The target is ATP synthase subunit delta from Bacillota.

Target sequence: MAARELLSARYAQALFALSRDQRLVDKVQADLDEFANLLETTELPKLFLHPNVQRDVKKALVDKVGVGFSALTLDFFKLLIDKRREAAAKGIIRLYKGLASAERGEVYASVVSARKLASKEATELSARLGGGNKKVLIDERVETSLLGGMIVRVGNKIYDGSVAGRLSRLKHHLTQAQVRITEVKDIAP

Starting minibinder sequence: METTEELREKAISFALKEFNKGKKDGKPLSNIEILEILIELYDGEDNEEYFKMKIKKFEEYFK

Folding the sequences together gives this model.
Amino acid sequence: MAARELLSARYAQALFALSRDQRLVDKVQADLDEFANLLETTELPKLFLHPNVQRDVKKALVDKVGVGFSALTLDFFKLLIDKRREAAAKGIIRLYKGLASAERGEVYASVVSARKLASKEATELSARLGGGNKKVLIDERVETSLLGGMIVRVGNKIYDGSVAGRLSRLKHHLTQAQVRITEVKDIAP
Amino acid sequence: METTEELREKAISFALKEFNKGKKDGKPLSNIEILEILIELYDGEDNEEYFKMKIKKFEEYFK
């Protein structure tokens, strides 16, 4: 777990705590989803993430693209700009969605795989992540450059089945132990 | 460990409770000010004295 992932978790936790206090959890989530979509489908990242664009210009951009956003969402992105944490926005959004899902008694998992999961594989993954009694939301993305296996993210935990997982696929429990040891080392409190 | 996490949660709950009361001098905290405090509390060192110091500073801010 990289130090940047831990920093992103703190920002997501702070935003979620305040959103919950203001009863804006769902509204902020919708705003973050829209911003993430703009980051993926438009020229927004060329300005928002550009190191030479002045902070005031980035804040005006946020106000423009976020016309329907809550004040909390707008202020959060302006805070990221002030702290020079724009690059963490996608990670923070993913972590926020995990926190919101947990509030609803759900498990949110982001899965990157070399090819689309067969329905049997997706069912088995959901059963493992949910323990048989929690609704599991899987956000799947296919990345052919991964060559093989999958990477599963749940909150701050990463289950990387690409390299080490090939040796452990026939012995499921050994792969889980390796990933957990790494995550425990990287997780503060 | 859970003691440290429990202290962090208590500090966060206390801070949010005080935020909802607003400042006695009539100036409410901005979302950015609140977020910065919350980020510090989540980023805090794993020790009791750190969280106690933060709570004390917060209490003085609302006086």
């Amino acid at each position: 777990m990289a130090a940047r992932e831990l920093l992103s978790a703190r920002y997501a936790q702070a935003l979620f705590a305040l959103s919950r206090d203001q009863r804006l959890v769902d509204k902020v989530q919708a705003d973050l989803d829209e911003f993430a979509n703009l980051l993926e489908t438009t020229e927004l990242p060329k300005l928002f993430l550009h190191p030479n664009v002045q902070r005031d210009v980035k804040k005006a951009l946020v106000d423009k693209v976020g016309v329907g956003f809550s004040a909390l969402t707008l202020d959060f992105f302006k805070l990221l700009i002030d702290k020079r944490r724009e690059a963490a926005a996608k990670g923070i959004i993913r972590l926020y969605k995990g926190l919101a899902s947990a509030e609803r008694g759900e498990v949110y998992a982001s899965v990157v795989s070399a090819r689309k999961l067969a329905s049997k594989e997706a069912t088995e993954l959901s059963a493992r992540l949910g323990g048989g009694n929690k609704k599991v939301l899987i956000d799947e993305r296919v990345e052919t450059s991964l060559l093989g296996g999958m990477i599963v993210r749940v909150g701050n935990k990463i289950y990387d089945g690409s390299v080490a997982g090939r040796l452990s696929r026939l012995k499921h429990h050994l792969t889980q132990a390796q990933v957990r040891i790494t995550e425990v080392k990287d997780i503060a409190p | 460990m859970e003691t440290t996490e429990e202290l962090r949660e208590k500090a966060i709950s206390f801070a949010l409770k005080e935020f909802n009361k607003g400042k006695k001098d009539g100036k409410p905290l901005s979302n950015i000010e609140i977020l910065e405090i919350l980020i510090e509390l989540y980023d805090g060192e794993d020790n009791e004295e750190y969280f106690k110091m933060k709570i004390k500073k917060f209490e003085e801010y609302f006086k």

All structures and binding changes here are computed predictions, not measurements.

The binder's Leu16, in its first helix, rests against the target's Asp21. After Leu16→Ala, how well does this candidate bind? Probably about as well as before. Alanine only grazes the target's Ala17, Leu18 and Asp21, suggesting that a large side chain is dispensable here. The starting design remains the template for further mutations.

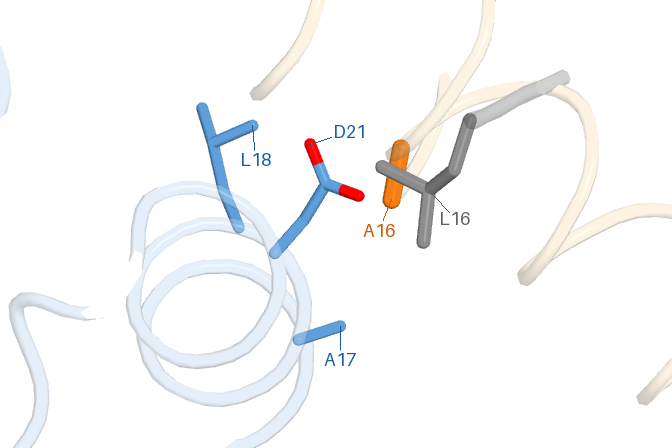
Leu16→Ala beside the target's Ala17, Leu18 and Asp21, with the old side chain gray, the new one orange and target residues blue. Throughout, dashed lines are the polar contacts of just the one model drawn; only those that persist from model to model count as bonds in the text.

Consider Asp46→Gln, at a binder loop position with no steady target contact. Does it raise, lower or preserve binding? It is predicted to raise it, and this candidate becomes the template. Glutamine makes no steady contact either. Elsewhere, the binder's Leu16 and Phe19 settle against the target's Leu18 while its Leu38 loses that contact, so any benefit seems indirect.

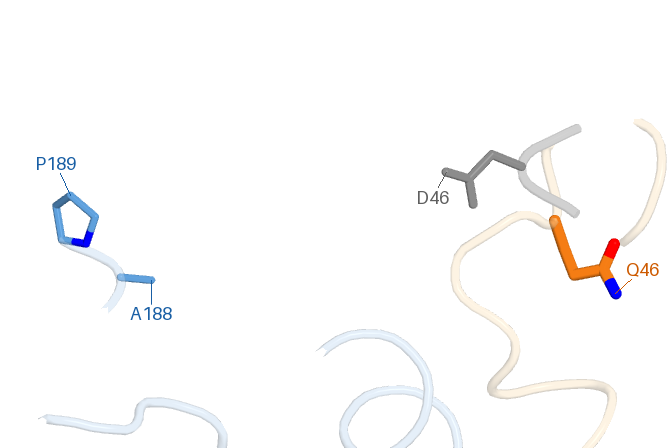
Asp46→Gln with the target's Ala188 and Pro189.

Is Ile32→His likely to hurt the interaction, given that this isoleucine in the binder's second helix leans on the target's Asp75? No, predicted binding stays about the same. Histidine lies against the target's Leu79 instead, perhaps trading one contact for a comparable one. The template keeps isoleucine.

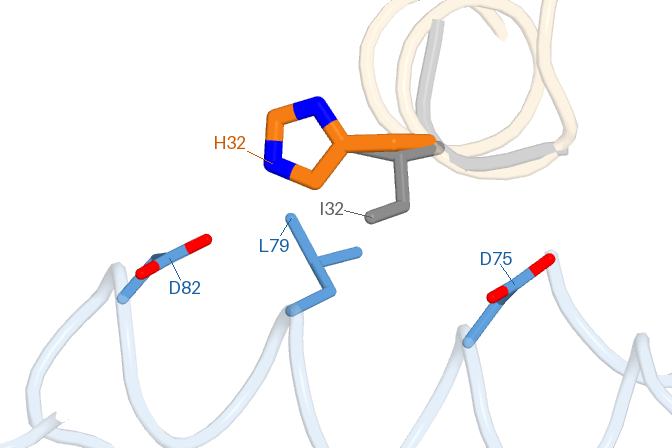
Ile32→His with the target's Asp75, Leu79 and Asp82.

Could Lys17→Gln, at a first-helix position with no lasting target contact, boost binding? No, binding likely stays level. Glutamine is also clear of the target, so losing the charge appears to matter little. The mutation is not kept.

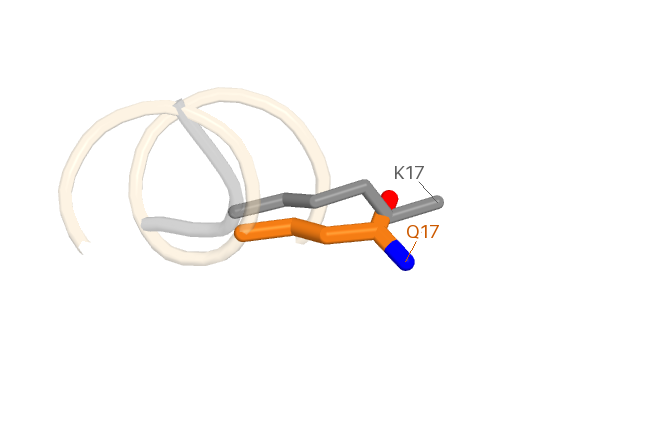
Lys17→Gln, with no target residue near enough to draw.

The binder's Phe19, also in the first helix, lies against the target's Leu18. How does the candidate fare after Phe19→Ala? Probably about as well as the template, which stays unchanged. Alanine has no steady hold on the target, so the ring seems to contribute little in this design.

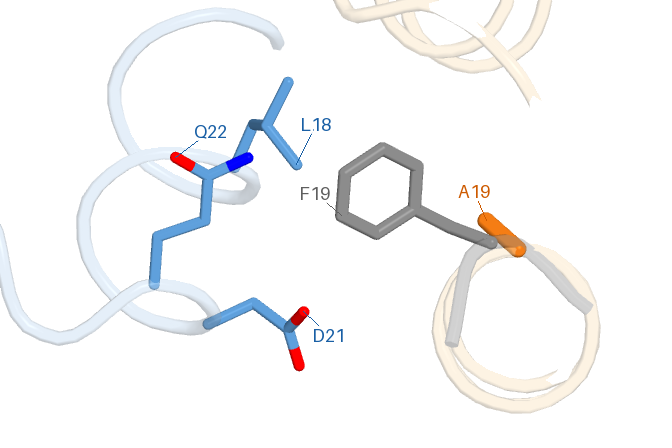
Phe19→Ala with the target's Leu18, Asp21 and Gln22.

Take Leu38→Glu, where the second-helix leucine meets the target's Ala14. Which way does binding move? The prediction falls sharply, and the mutation is dropped. Glutamate still reaches Ala14, but brings a negative charge near the target's Asp21. The binder's Leu16 and Phe19 lose their target contacts, although its Asn31 gains one with the target's Leu18. Charge repulsion, together with the cost of placing a carboxylate on a nonpolar patch, is a plausible cause.

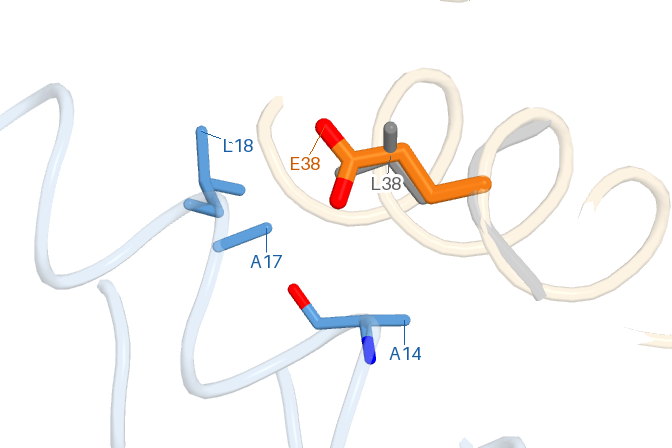
Leu38→Glu with the target's Ala14, Ala17 and Leu18.

The binder's Tyr42, at the end of the second helix, spreads across the target's Arg10, Gln13, Ala14 and Ala17. Would Tyr42→Lys harm the interaction? Yes, it likely does, so tyrosine stays. Lysine merely brushes Arg10, and the binder's Phe19 leaves the target's Leu18. A flexible, positive chain is probably a poor substitute for a broad ring, especially beside an arginine.

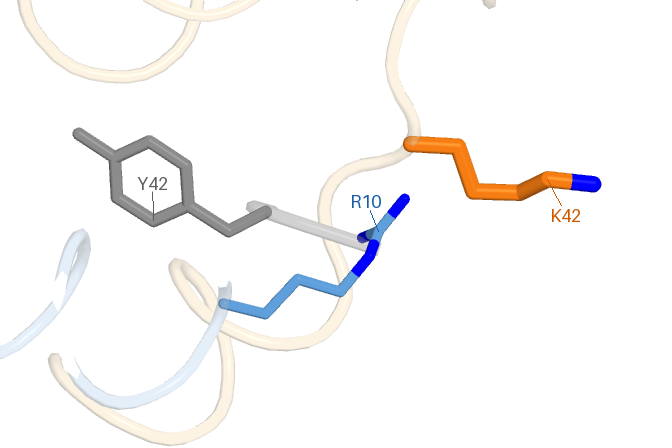
Tyr42→Lys with the target's Arg10, the old binder overlaid on the new pose.

Could Phe19→Leu and Asn31→Phe together strengthen binding? The binder's Phe19 touches the target's Leu18, while Asn31, in the second helix, hydrogen-bonds to the target's Gln22 and Asp75 and nestles against Leu72 and Asp75. Predicted binding drops steeply, and neither mutation is kept. The candidate cannot be placed on the target reliably, so contacts offer no explanation and neither mutation can be singled out.

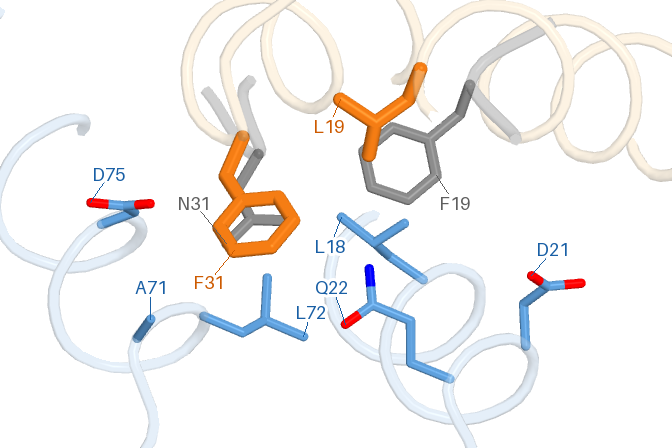
Asn31→Phe and Phe19→Leu with the target's Leu18, Asp21, Gln22, Ala71, Leu72 and Asp75.

The binder's Leu16 now touches the target's Leu18 and Asp21, and its Asn31 still holds the target's Gln22, Leu72 and Asp75. After Leu16→Pro and Asn31→Tyr, how well does it bind? Probably far less well, and the template stands. Tyrosine covers the target's Leu18, Gln22, Ala71, Leu72 and Asp75, hydrogen-bonding to Gln22. Proline retains only Asp21, and the binder's Phe19 loses the target's Leu18. Proline can disrupt a helix, but this pair alone cannot show which mutation is responsible.

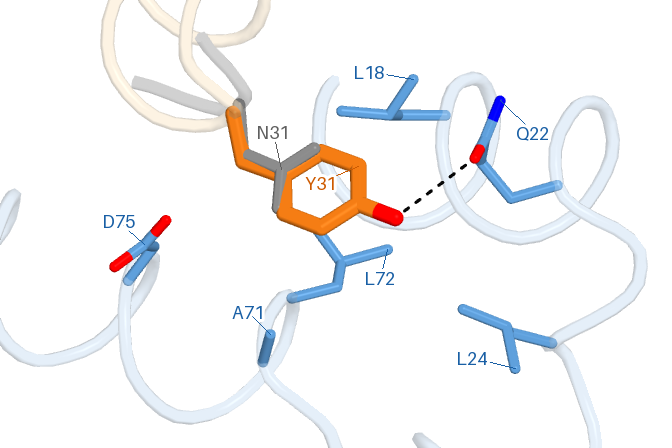
Asn31→Tyr with the target's Leu18, Gln22, Leu24, Ala71, Leu72 and Asp75.

Consider Tyr42→Leu, replacing the ring that covers the target's Arg10, Gln13, Ala14 and Ala17. Does binding rise, fall or hold? It is predicted to fall, so tyrosine remains. Leucine contacts Arg10, Gln13 and Ala14, with a backbone hydrogen bond to Arg10, but misses Ala17. The binder's Glu9 gains a salt bridge to the target's Arg20, while its Leu16 and Phe19 slip off the target's Leu18. Taken with the lysine result, this suggests that the ring's breadth matters and hydrophobicity alone is insufficient.

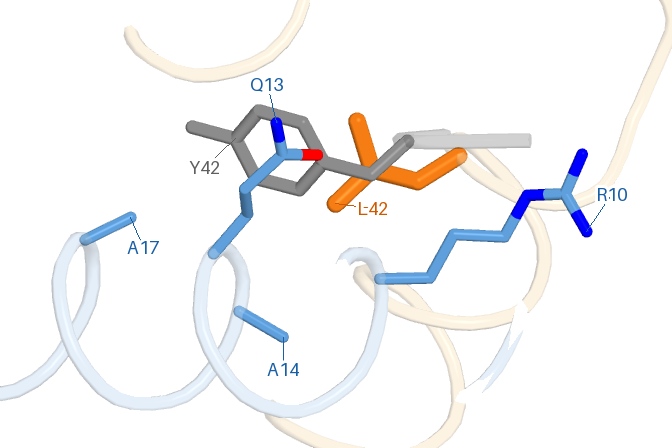
Tyr42→Leu with the target's Arg10, Gln13, Ala14 and Ala17.

Is Asn31→Tyr by itself likely to hurt, replacing the asparagine that touches the target's Leu72 and hydrogen-bonds to Gln22 and Asp75? No, it should actually help, and this candidate becomes the template. The ring lies against the target's Leu18, Ala71, Leu72 and Asp75. The binder's Asn20 and Lys23 now hydrogen-bond to the target's Gln22, and its Ile32 reaches the target's Leu79. Covering more nonpolar surface while neighbors satisfy Gln22 probably outweighs the lost bonds. This also points to proline as the likely problem in the earlier pair.

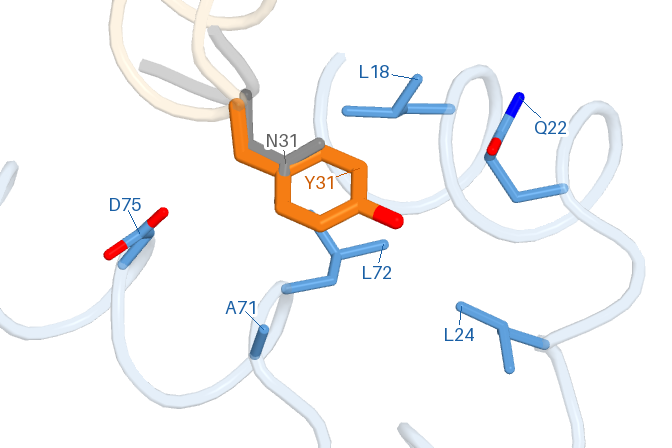
Asn31→Tyr with the target's Leu18, Gln22, Leu24, Ala71, Leu72 and Asp75.

In this template, the binder's Leu38 touches the target's Ala14 and Leu18. Could Leu38→Phe boost binding? No, it likely reduces it, and leucine is retained. Phenylalanine adds the target's Ala17, but the binder's Leu16 and Ile39 lose the target's Leu18 and Ala14, respectively. The bulkier ring may crowd its neighbors, so the site seems sensitive to size as well as charge.

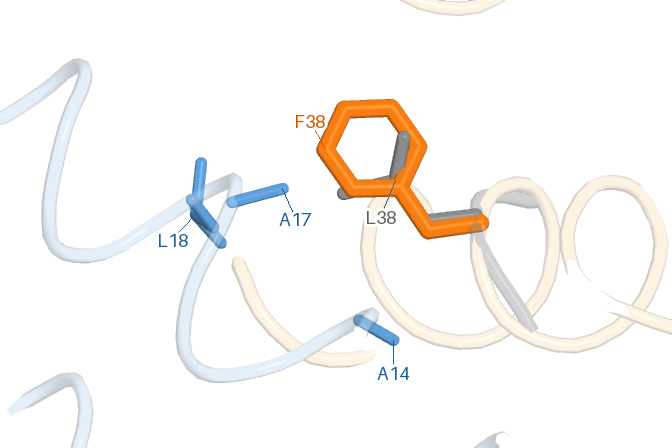
Leu38→Phe with the target's Ala14, Ala17 and Leu18.

The binder's Asp43, in the loop after the second helix, forms a salt bridge with the target's Arg10. How well does the candidate bind after Asp43→Ser? Probably less well, so aspartate stays. Serine hardly reaches Arg10, and the missing charge pair is the likeliest reason.

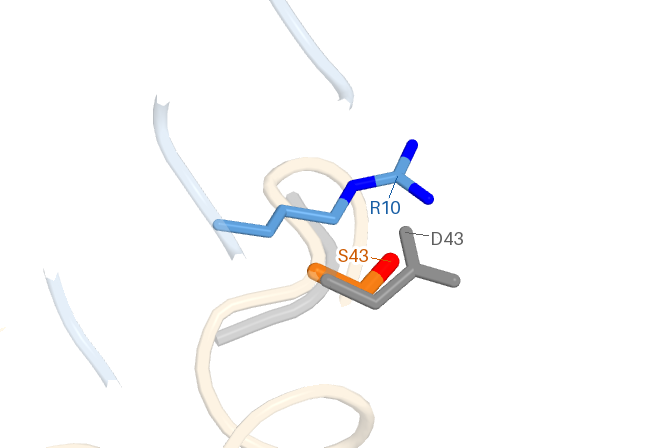
Asp43→Ser with the target's Arg10.

Take Phe19→Gly, which removes the side chain resting on the target's Leu18. Is binding raised, lowered or preserved? The prediction is lower, and the template is unchanged. Glycine makes no steady contact. New hydrogen bonds form from the binder's Tyr31 and Ile39 backbone to the target's Gln22 and Arg10, but its Lys23 and Ile32 lose the target's Gln22 and Leu79, and its Asp43 salt bridge breaks. Since alanine was tolerated, albeit on an earlier template, glycine's tendency to loosen a helix may matter more than the missing ring.

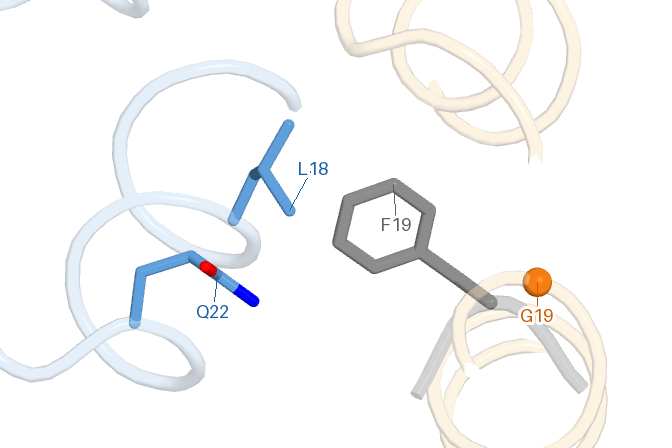
Phe19→Gly with the target's Leu18 and Gln22.

Would Ile12→Val and Glu18→Met damage the interaction, when neither first-helix residue steadily touches the target? No, together they are predicted to help, and both are kept. Valine just skims the target's Ala17, and methionine has no steady target contact. The contacts do not explain the gain, and neither mutation can be credited alone.

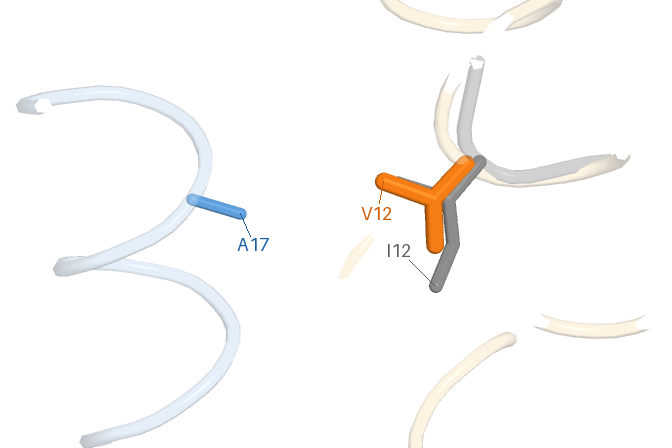
Ile12→Val with the target's Ala17.

This last candidate is the best overall. It carries Ile12→Val, Glu18→Met, Asn31→Tyr and Asp46→Gln, and is predicted to bind far better than the starting design, with a confidently modelled interface.

Final sequence: METTEELREKAVSFALKMFNKGKKDGKPLSYIEILEILIELYDGEQNEEYFKMKIKKFEEYFK

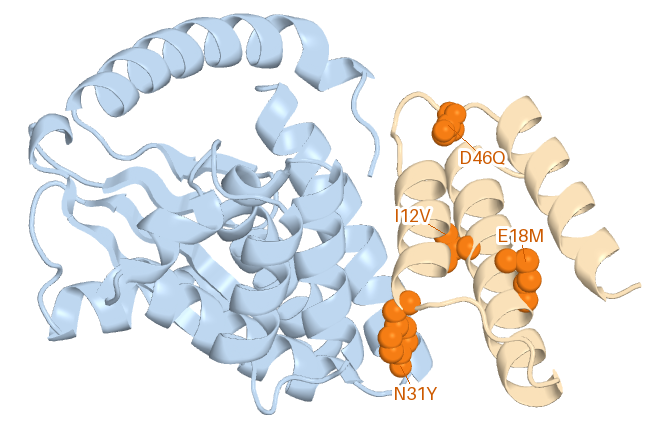
The final complex, with the target pale blue, the binder pale orange and the side chains that differ from the start as orange spheres.

The predictions favor a binder whose second helix lays nonpolar side chains along the target's helices. They prefer tyrosine at binder position 31, over the target's Leu18, Ala71, Leu72 and Asp75, and a medium-sized leucine at 38, against its Ala14 and Leu18. The binder's Ile34, Leu35 and Ile39, never varied here, complete this surface, with Leu35 reaching the target's Leu15, Phe76 and Leu79. A broad tyrosine ring at 42 and a negative charge at 43 suit the area around the target's Arg10. Other polar contacts in the model pair the binder's Glu36 with the target's Lys83, and its Asn20 and Lys23 with the target's Gln22.

Binder positions 16, 17, 19 and 32 tolerate some substitutions, and mutations with little target contact can still improve predicted binding. The predictions argue against negative charge or extra bulk at 38, replacing the ring at 42, removing the charge at 43, and putting glycine or, probably, proline in the first helix where it faces the target.